Substitutions in a nanobody against a DUF4258 domain-containing protein

The target is a small DUF4258 domain-containing protein. Its site combines a loop and helix near the N terminus with a patch of strands and connecting loops from further along the chain.

Target sequence: MVAMKFKCTQYFQAVRTRPDRAMIEDDWILRTLQSPDHEVIQADGRIRRWKRIEEREGRYLRVILLPDGETVHNAFFDRRFKL

Starting nanobody (VHH) sequence: QVQLVESGGGSVQAGGSLRLSCAASGSTSNIIFTGWYRQAPGKQRELVAAIIKGGRLLYADFVKGRFTISRDNAKNTVYLQMNSLKPEDTAVYYCKANTTTSGWYVRLFDYWGQGTQVTVSS

In silico complex, binder last:
């Protein structure tokens, strides 16, 4: 089976090399895309999805998608988010 | 490149209706967002309604069911049906589209129309 990957913006490629983002694994992003715990659509059409990541003490990963619902623009751990 | 042309603006009495059209031309297959914004004099431009790829709809709270956004894919046109118009709806209405490039590493582009005036008198 071929491993799944995701579309992303050039901005995401640049920011994911930052020290605070480099540890975020692609698998965690994929889980968030495929089975989010929560989703909100922003006024500019971008989509926020959150997923609890058990490998990181149950912290919530926030993934920002473009309005196509598939292109990753950003991802980071959201310390403020609570269901 | 995408070009957007708005039409359907004008003057109406309060309680009346207008239908705005936003016709898109050019490389329209990569549009992922089409939205209507409005700007009254001295105010910031604000979202009114939008359609995102996949057909999901957004409405600003002030719409309160009075406006309906829809799309005719054959004509590459997005409509804003505005009912029960109020003087507070007076503004220039703008159409915006977002597009992406193809492939796994995409760029995002914004396109705006020139705007169409809506005037609602009491």
């Amino acid at each position: 089976m071929v491993a799944m990957k995701f579309k992303c913006t050039q901005y995401f490629q640049a920011v994911r090399t930052r020290p605070d983002r480099a540890m975020i694994e692609d698998d965690w992003i994929l889980r968030t895309l495929q089975s989010p715990d929560h989703e909100v659509i922003q006024a500019d059409g971008r989509i926020r999805r959150w997923k609890r990541i058990e490998e990181r003490e149950g912290r919530y990963l926030r993934v920002i998608l473009l309005p196509d619902g598939e292109t990753v623009h950003n991802a980071f751990f959201d310390r403020r988010f609570k269901l | 490149q995408v070009q957007l042309v708005e039409s359907g603006g004008g003057s109406v009495q309060a309680g009346g209706s207008l239908r705005l059209s936003c016709a898109a031309s050019g490389s329209t297959s990569n549009i992922i967002f089409t939205g209507w914004y409005r700007q009254a004099p001295g105010k910031q431009r604000e979202l009114v309604a939008a359609i995102i790829k996949g057909g999901r709809l957004l409405y600003a709270d002030f719409v309160k069911g009075r406006f309906t956004i829809s799309r005719d894919n054959a004509k590459n046109t997005v409509y804003l049906q505005m009912n029960s118009l109020k003087p507070e709806d007076t503004a220039v209405y703008y159409c915006k589209a977002n597009t992406t490039t193809s492939g796994w590493y995409v760029r995002l582009f914004d396109y705006w129309g020139q705007g169409t005036q809506v005037t609602v008198s009491s």

All structures and binding effects described here are computed predictions rather than measurements. Numbering is sequential along each chain and follows no antibody scheme.

In the starting model, CDR3 residues Trp104 and Val106 form backbone hydrogen bonds with target Cys8, and Val106 also with target Gln10. The binder's Ile32 and Phe33 in CDR1, Ile52 and Lys53 in CDR2, and Leu108 in CDR3 gather around the target's Leu66–Asp68 loop. Each design makes substitutions in the current lead, the best binder so far, which is initially the starting nanobody.

1. For this binder, F33L, I52V, R56G and W104E together are predicted to hinder binding severely. In the lead, Trp104 lies against target Lys5, Phe6 and Lys7, Arg56 forms a salt bridge with target Glu39, and Phe33 and Ile52 both meet target Pro67. The variant has no reliable modelled placement. Losing the indole surface and the charge pair could both matter, but their effects cannot be separated.

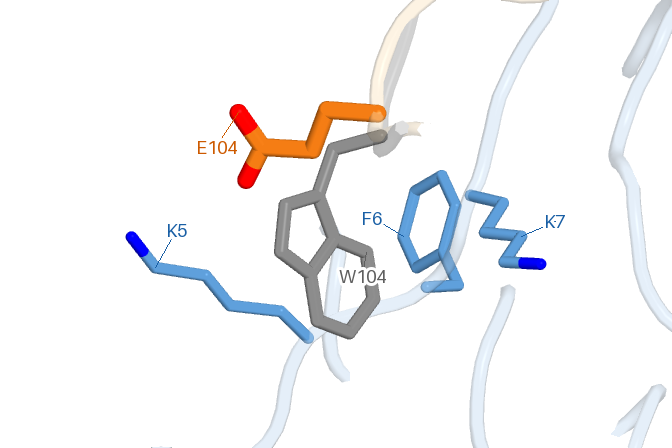
W104E is shown with the old side chain in gray, the new one in orange, and target Lys5, Phe6 and Lys7 in blue. Throughout, dashed lines are the polar contacts of just the one model drawn; a bond that most other predictions lack is treated as absent in the text.

2. With I32Q, R56W, Y105F and R107Y installed, the nanobody is expected to be a far inferior binder. Ile32 normally rests on target Leu66, Pro67 and Asp68, while Tyr105 and Arg107 cover the start of the target helix. No trustworthy complex emerges. A polar glutamine may suit the leucine and proline poorly, and Trp56 cannot keep the salt bridge to target Glu39.

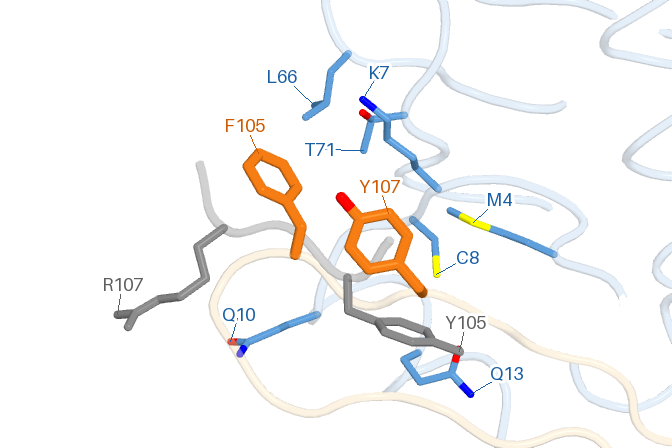
Y105F and R107Y are shown with target residues including Cys8, Gln10 and Gln13.

3. G103D on the binder sends predicted binding down relative to the current lead. Glycine and aspartate at this CDR3 position both only graze target Lys7, so the contacts do not explain the loss. The loop may need glycine's backbone freedom just ahead of Trp104.

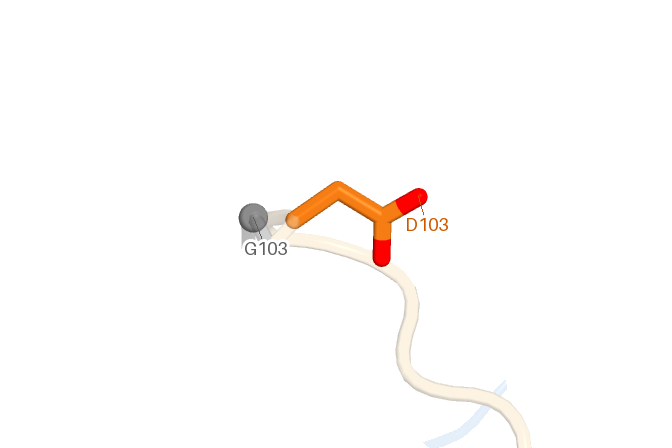
G103D is shown with no target residue close enough to be drawn.

4. With the current lead as the baseline, T28I, F33L, G54L and Y105L raise predicted affinity, and all are carried forward. Where Gly54 makes no lasting contact, Leu54 reaches target Ile47, Asp68 and Gly69. Leu105 keeps the tyrosine's contacts with target Cys8 and Gln13 and adds Gln10. Leu33 holds target Pro67 but releases Asp44 and Gly45, and position 28 stays off the interface. Elsewhere, Trp104 trades target Lys5 for Met4, and framework Leu47 leaves target Ala43. The added packing at 54 and 105 is a plausible source of the gain, though neither is tested alone.

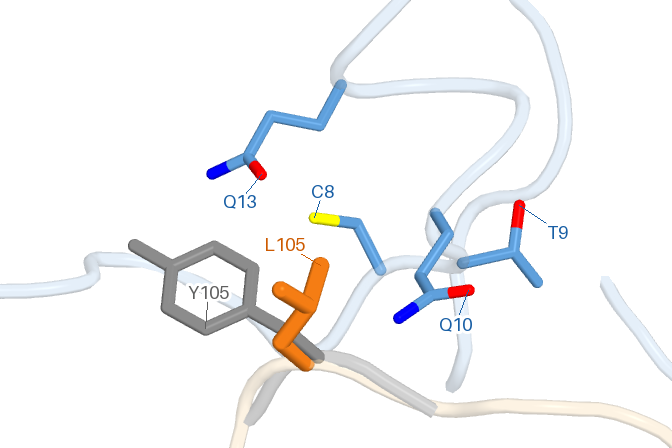
Y105L is shown with target Cys8, Thr9, Gln10 and Gln13.

5. N98E and R107E, when placed in the current lead, favorably shift modelled binding, and this design becomes the lead. Glu98 just brushes target Pro67, whereas the asparagine has no regular partner. Glu107 rests on target Gln10 as the arginine does, and Val106 shifts from target Thr71 to Thr9. These small changes explain little. Added negative charge may complement the target's lysines and arginines, although no new salt bridge appears.

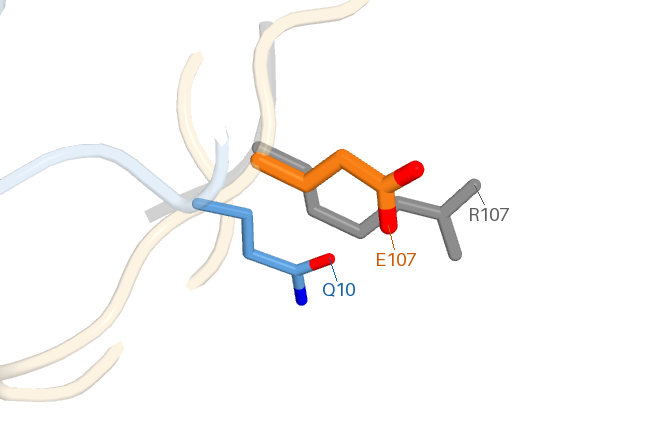
R107E is shown with target Gln10.

6. Versus the current lead, the I52L, L58Y, L105F and V106K variant is predicted to be much the weaker binder. In the lead, Val106 sits against target Thr9 while pairing with the target backbone, Ile52 meets target Pro67, and Leu58 skims the target's Ile41–Gly45 stretch. The variant cannot be placed with confidence. A long, charged lysine may disturb the backbone pairing, and the new rings at 58 and 105 may add crowding.

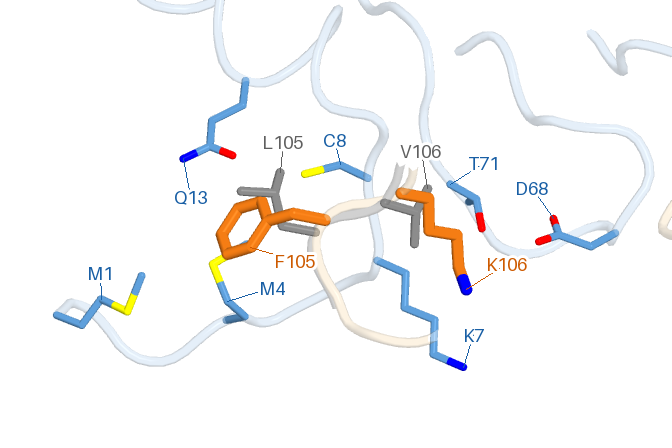
V106K and L105F are shown with target residues including Lys7, Cys8, Gln13 and Thr71.

7. For this binder, I52T is predicted to help binding greatly, and it joins the lead. Threonine lies against target Pro67 just as isoleucine does, so the contacts leave the gain unexplained, although it belongs to this substitution alone. Threonine keeps the beta branch with less bulk and adds a hydroxyl, which may fit better beside the polar backbone of the target loops.

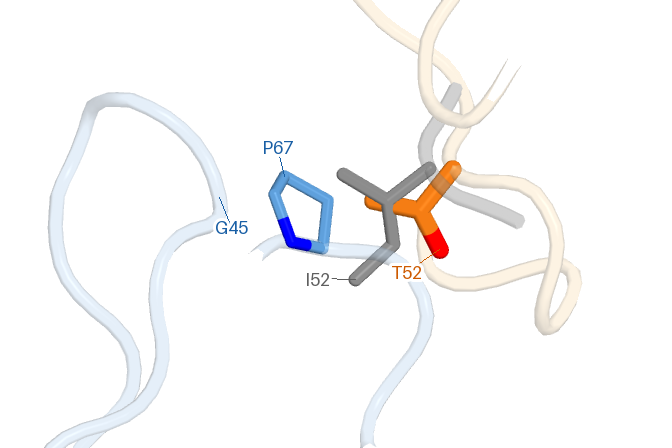
I52T is shown with target Gly45 and Pro67.

8. With T100A installed, the nanobody is expected to be an inferior binder. Both side chains make only glancing contact with target Leu66. Further along CDR3, Val106 moves from target Thr9 to Lys7 and Thr71, and Glu107 gains a hydrogen bond to target Gln10. Since the design loses ground despite these additions, Thr100 may serve mainly to shape the loop.

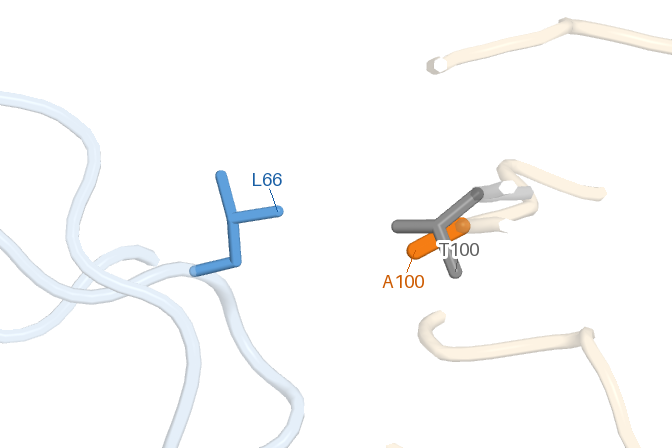
T100A is shown with target Leu66.

9. R56V and L108W on the binder send computed binding sharply down from the current lead. Val56 retains the arginine's contact with target Ile41. Trp108 keeps target Leu66 and also reaches Arg46 and His73, while Glu107 gains a hydrogen bond to target Gln10. No lost contact accounts for the drop. The indole may be too bulky here, or valine may be a poor replacement for a long polar side chain.

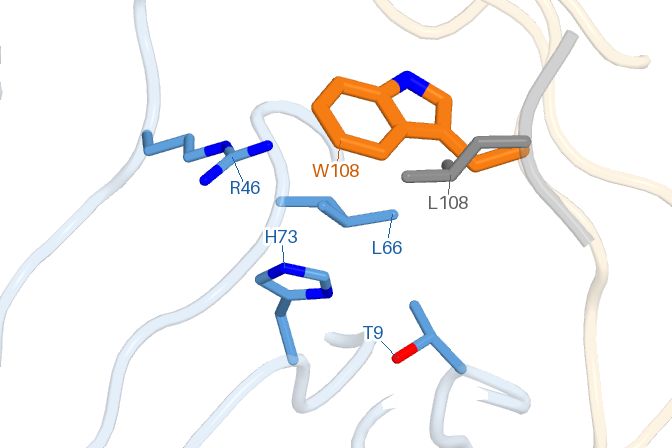
L108W is shown with target Thr9, Arg46, Leu66 and His73.

10. With the current lead as the baseline, I28T, L54N, W104R and L105Y greatly lower predicted affinity. Arg104 preserves the backbone hydrogen bond to target Cys8 but loses the tryptophan's packing against Met4, Phe6 and Lys7. Asn54 only skims the target loop where Leu54 rests on Asp68, Tyr105 gives up target Gln10, and position 28 remains uninvolved. The result suggests that backbone pairing needs the support of side-chain packing.

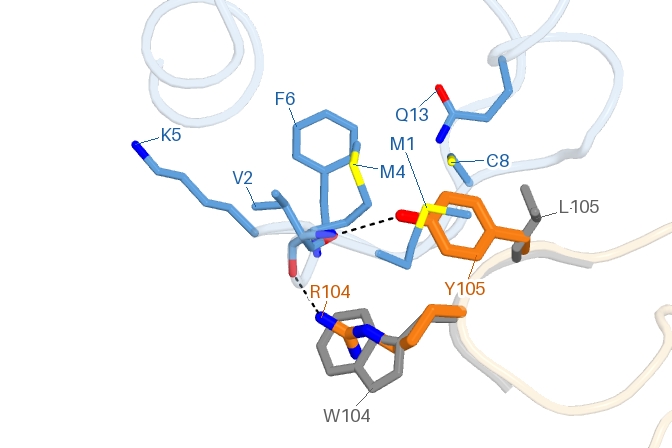
W104R and L105Y are shown with target residues including Met4, Phe6, Cys8 and Gln13.

11. L33M and L54I, when placed in the current lead, leave modelled binding about where it is, and neither is adopted. Met33 keeps target Pro67 and adds Asp44, while Ile54 keeps target Asp68 and adds Gly69. Both positions seem to accept similar hydrophobic side chains, with no net benefit from the extra reach.

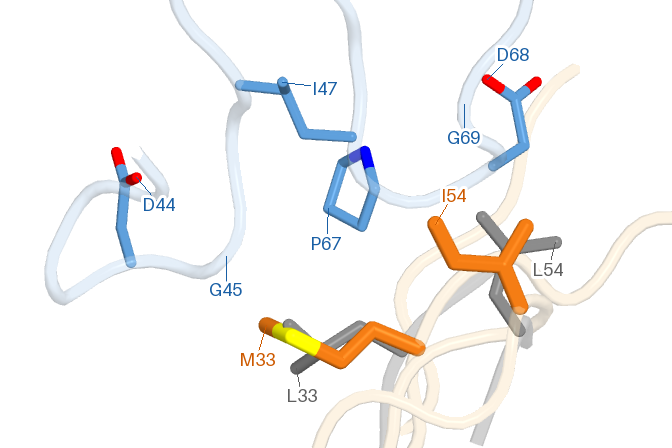
L54I and L33M are shown with target residues including Asp44, Pro67, Asp68 and Gly69.

12. Versus the current lead, the I32T, L33G, G103R and L105F variant is predicted to bind far more weakly. Its position on the target is uncertain, so only the old contacts offer clues. Shrinking Ile32 and Leu33 probably strips hydrophobic cover from target Pro67. Larger residues at 103 and 105 could also unsettle CDR3 along the target's Lys7–Gln13 segment.

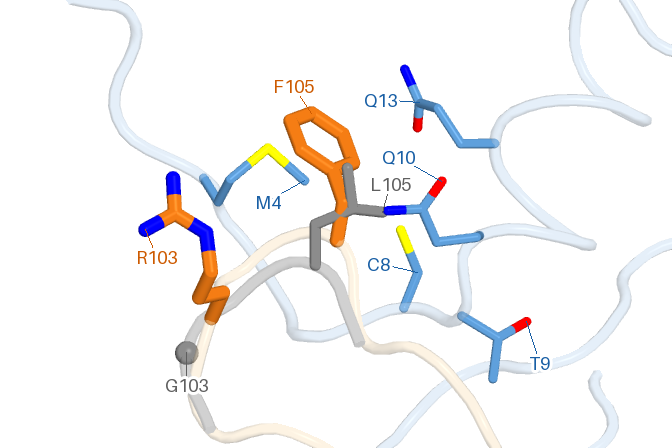
L105F and G103R are shown with target Met4, Cys8, Thr9, Gln10 and Gln13.

13. For this binder, L54H, T100D, L105I and V106F are expected to hinder binding heavily. The model settles on no dependable arrangement. Phenylalanine may be too large for the place where Val106 pairs with target Cys8 and Gln10, and Asp100 would bring a charge near target Leu66. The leucines that meet target Asp68 and Gln13 change too, so the cause stays open.

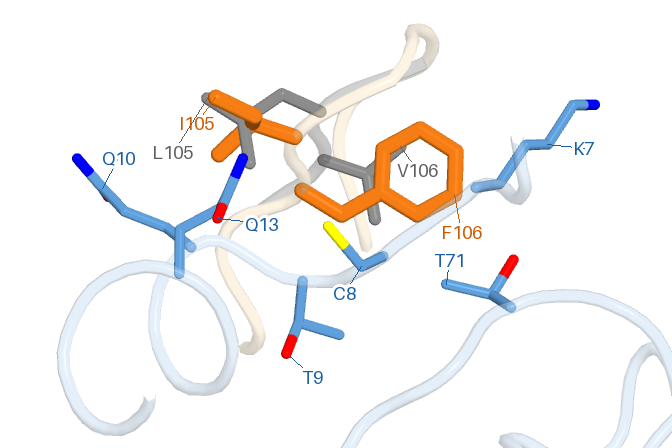
V106F and L105I are shown with target residues including Cys8, Thr9, Gln10 and Gln13.

14. With T101S and L105Y installed, the nanobody is predicted to be a poorer binder. Neither threonine nor serine at 101 engages the target consistently. Tyr105 meets target Cys8 and Gln13 but lacks the leucine's contact with Gln10, and Trp104 slips from target Met4 to Lys5. This reverses changes seen in design 4 and suggests that leucine fits the helix better, though Ser101 may contribute.

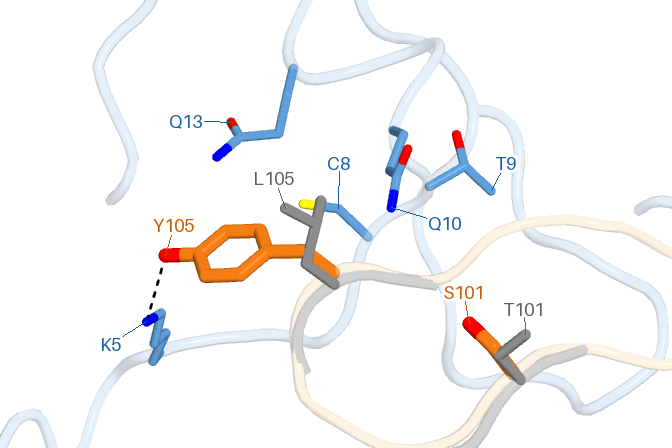
L105Y and T101S are shown with target Lys5, Cys8, Thr9, Gln10 and Gln13.

15. L33K, T52D, L54P and V106A on the binder put computed binding far below that of the current lead. No convincing bound structure results. Leu33 and Thr52 both rest on target Pro67, a nonpolar ring unlikely to welcome charges. Pro54 may distort CDR2 beside target Asp68, and Ala106 offers less surface to target Thr9.

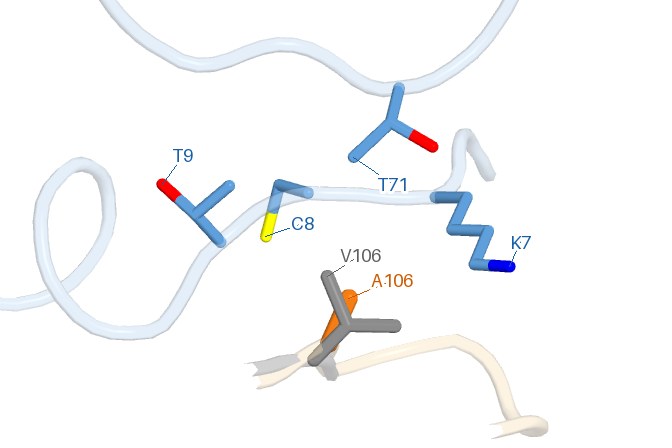
V106A is shown with target Lys7, Cys8, Thr9 and Thr71.

16. With the current lead as the baseline, I32F and G103L lower predicted affinity steeply. The variant's contacts cannot be assigned reliably. A rigid ring may not fit where Ile32 meets the target's Leu66–Asp68 loop. Gly103 hardly reaches target Lys7, but replacing it is already unfavorable in design 3, so either substitution could be responsible.

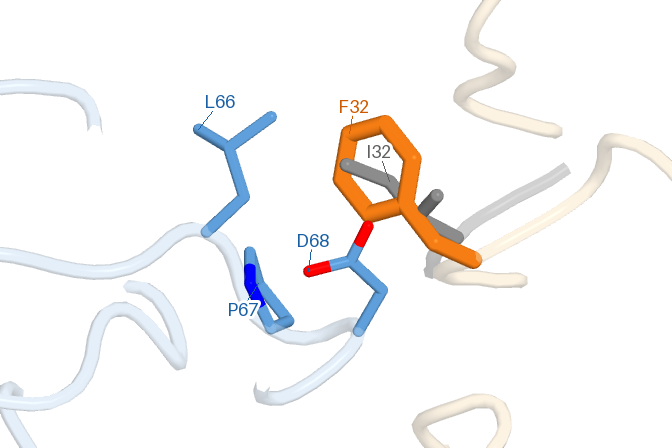
I32F is shown with target Leu66, Pro67 and Asp68.

17. R56N, G103S, E107Y and L108G, when placed in the current lead, shift modelled binding very unfavorably. Gly108 loses the leucine's contact with target Leu66, and Asn56 retains only a trace of the arginine's contact with target Ile41. Tyr107 stays on target Gln10 and adds a hydrogen bond, Ser103 remains marginal to target Lys7, and Val106 exchanges target Thr9 for Lys7, Cys8 and Thr71. The lost packing, perhaps with the loss of glycine at 103 and charge at 107, appears to outweigh these additions.

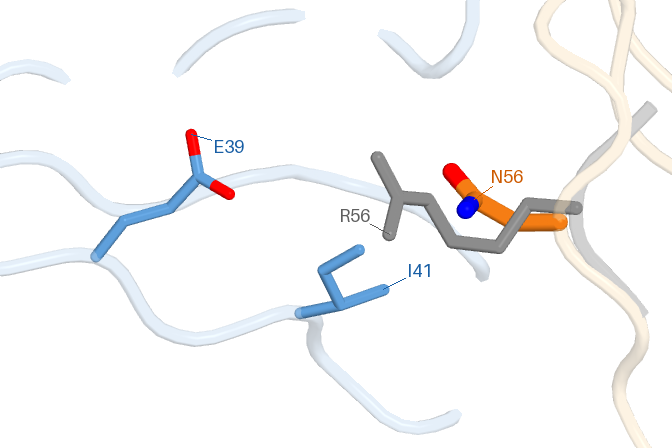
R56N is shown with target Glu39 and Ile41.

18. Versus the current lead, the L54V and R56Y variant is predicted to be about as good a binder, and the lead stands. Val54 takes over the leucine's contact with target Asp68. Tyr56 lies against target Ile41 as the arginine does and also hydrogen bonds to Glu39, which suggests that position 56 can do without a positive charge.

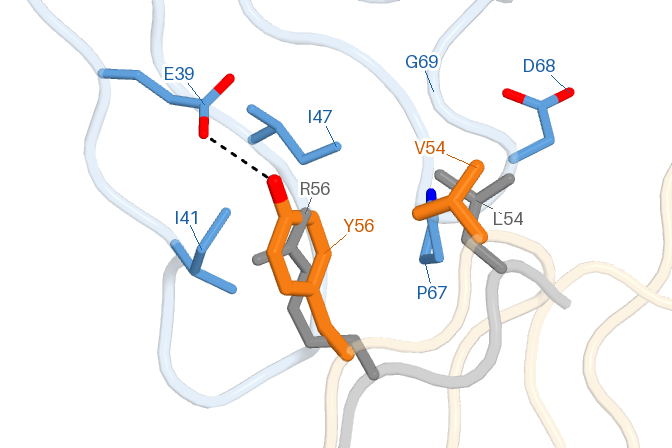
R56Y and L54V are shown with target residues including Glu39, Ile41 and Asp68.

The best overall is design 7, which carries T28I, F33L, I52T, G54L, N98E, Y105L and R107E. It is predicted to bind far better than the starting nanobody, and its interface is modelled with confidence.

Final sequence: QVQLVESGGGSVQAGGSLRLSCAASGSISNIILTGWYRQAPGKQRELVAAITKLGRLLYADFVKGRFTISRDNAKNTVYLQMNSLKPEDTAVYYCKAETTTSGWLVELFDYWGQGTQVTVSS

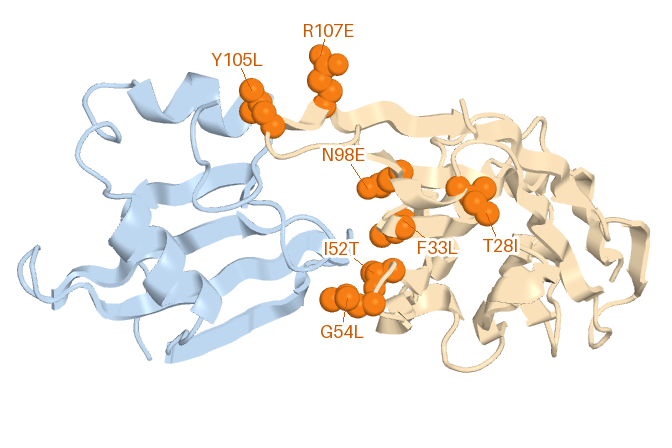
The whole final complex is shown with the target in pale blue, the binder in pale orange, and side chains that differ from the start as orange spheres.

The predictions favor a binder that holds two parts of this target. Along the target's N-terminal segment, CDR3 pairs with the backbone of Cys8 and Gln10. The favored side chains are a broad aromatic Trp104 over target Met4, Phe6 and Lys7, an aliphatic Leu105 against the helix, and a compact Val106 beside target Thr9. Thr100 and Gly103 are worth keeping despite their slight contacts, and glutamates at 98 and 107 are favored as a pair.

Around the target's Leu66–Asp68 loop, the predictions favor moderately sized hydrophobic side chains at binder positions 32, 33, 54 and 108, with Lys53 remaining against target Asp68. Threonine over isoleucine at 52 is the clearest individual preference. There appears to be room for methionine at 33, isoleucine or valine at 54, and either arginine or tyrosine at 56 to reach target Ile41.

The predictions disfavor designs that replace Trp104 or Val106, put charges at 33 and 52, cut 33 or 108 down to glycine, or introduce aromatic rings at 32, 105, 106 or 108. These cautions come from combined substitutions, so they are less certain than the individual results at 52, 100 and 103.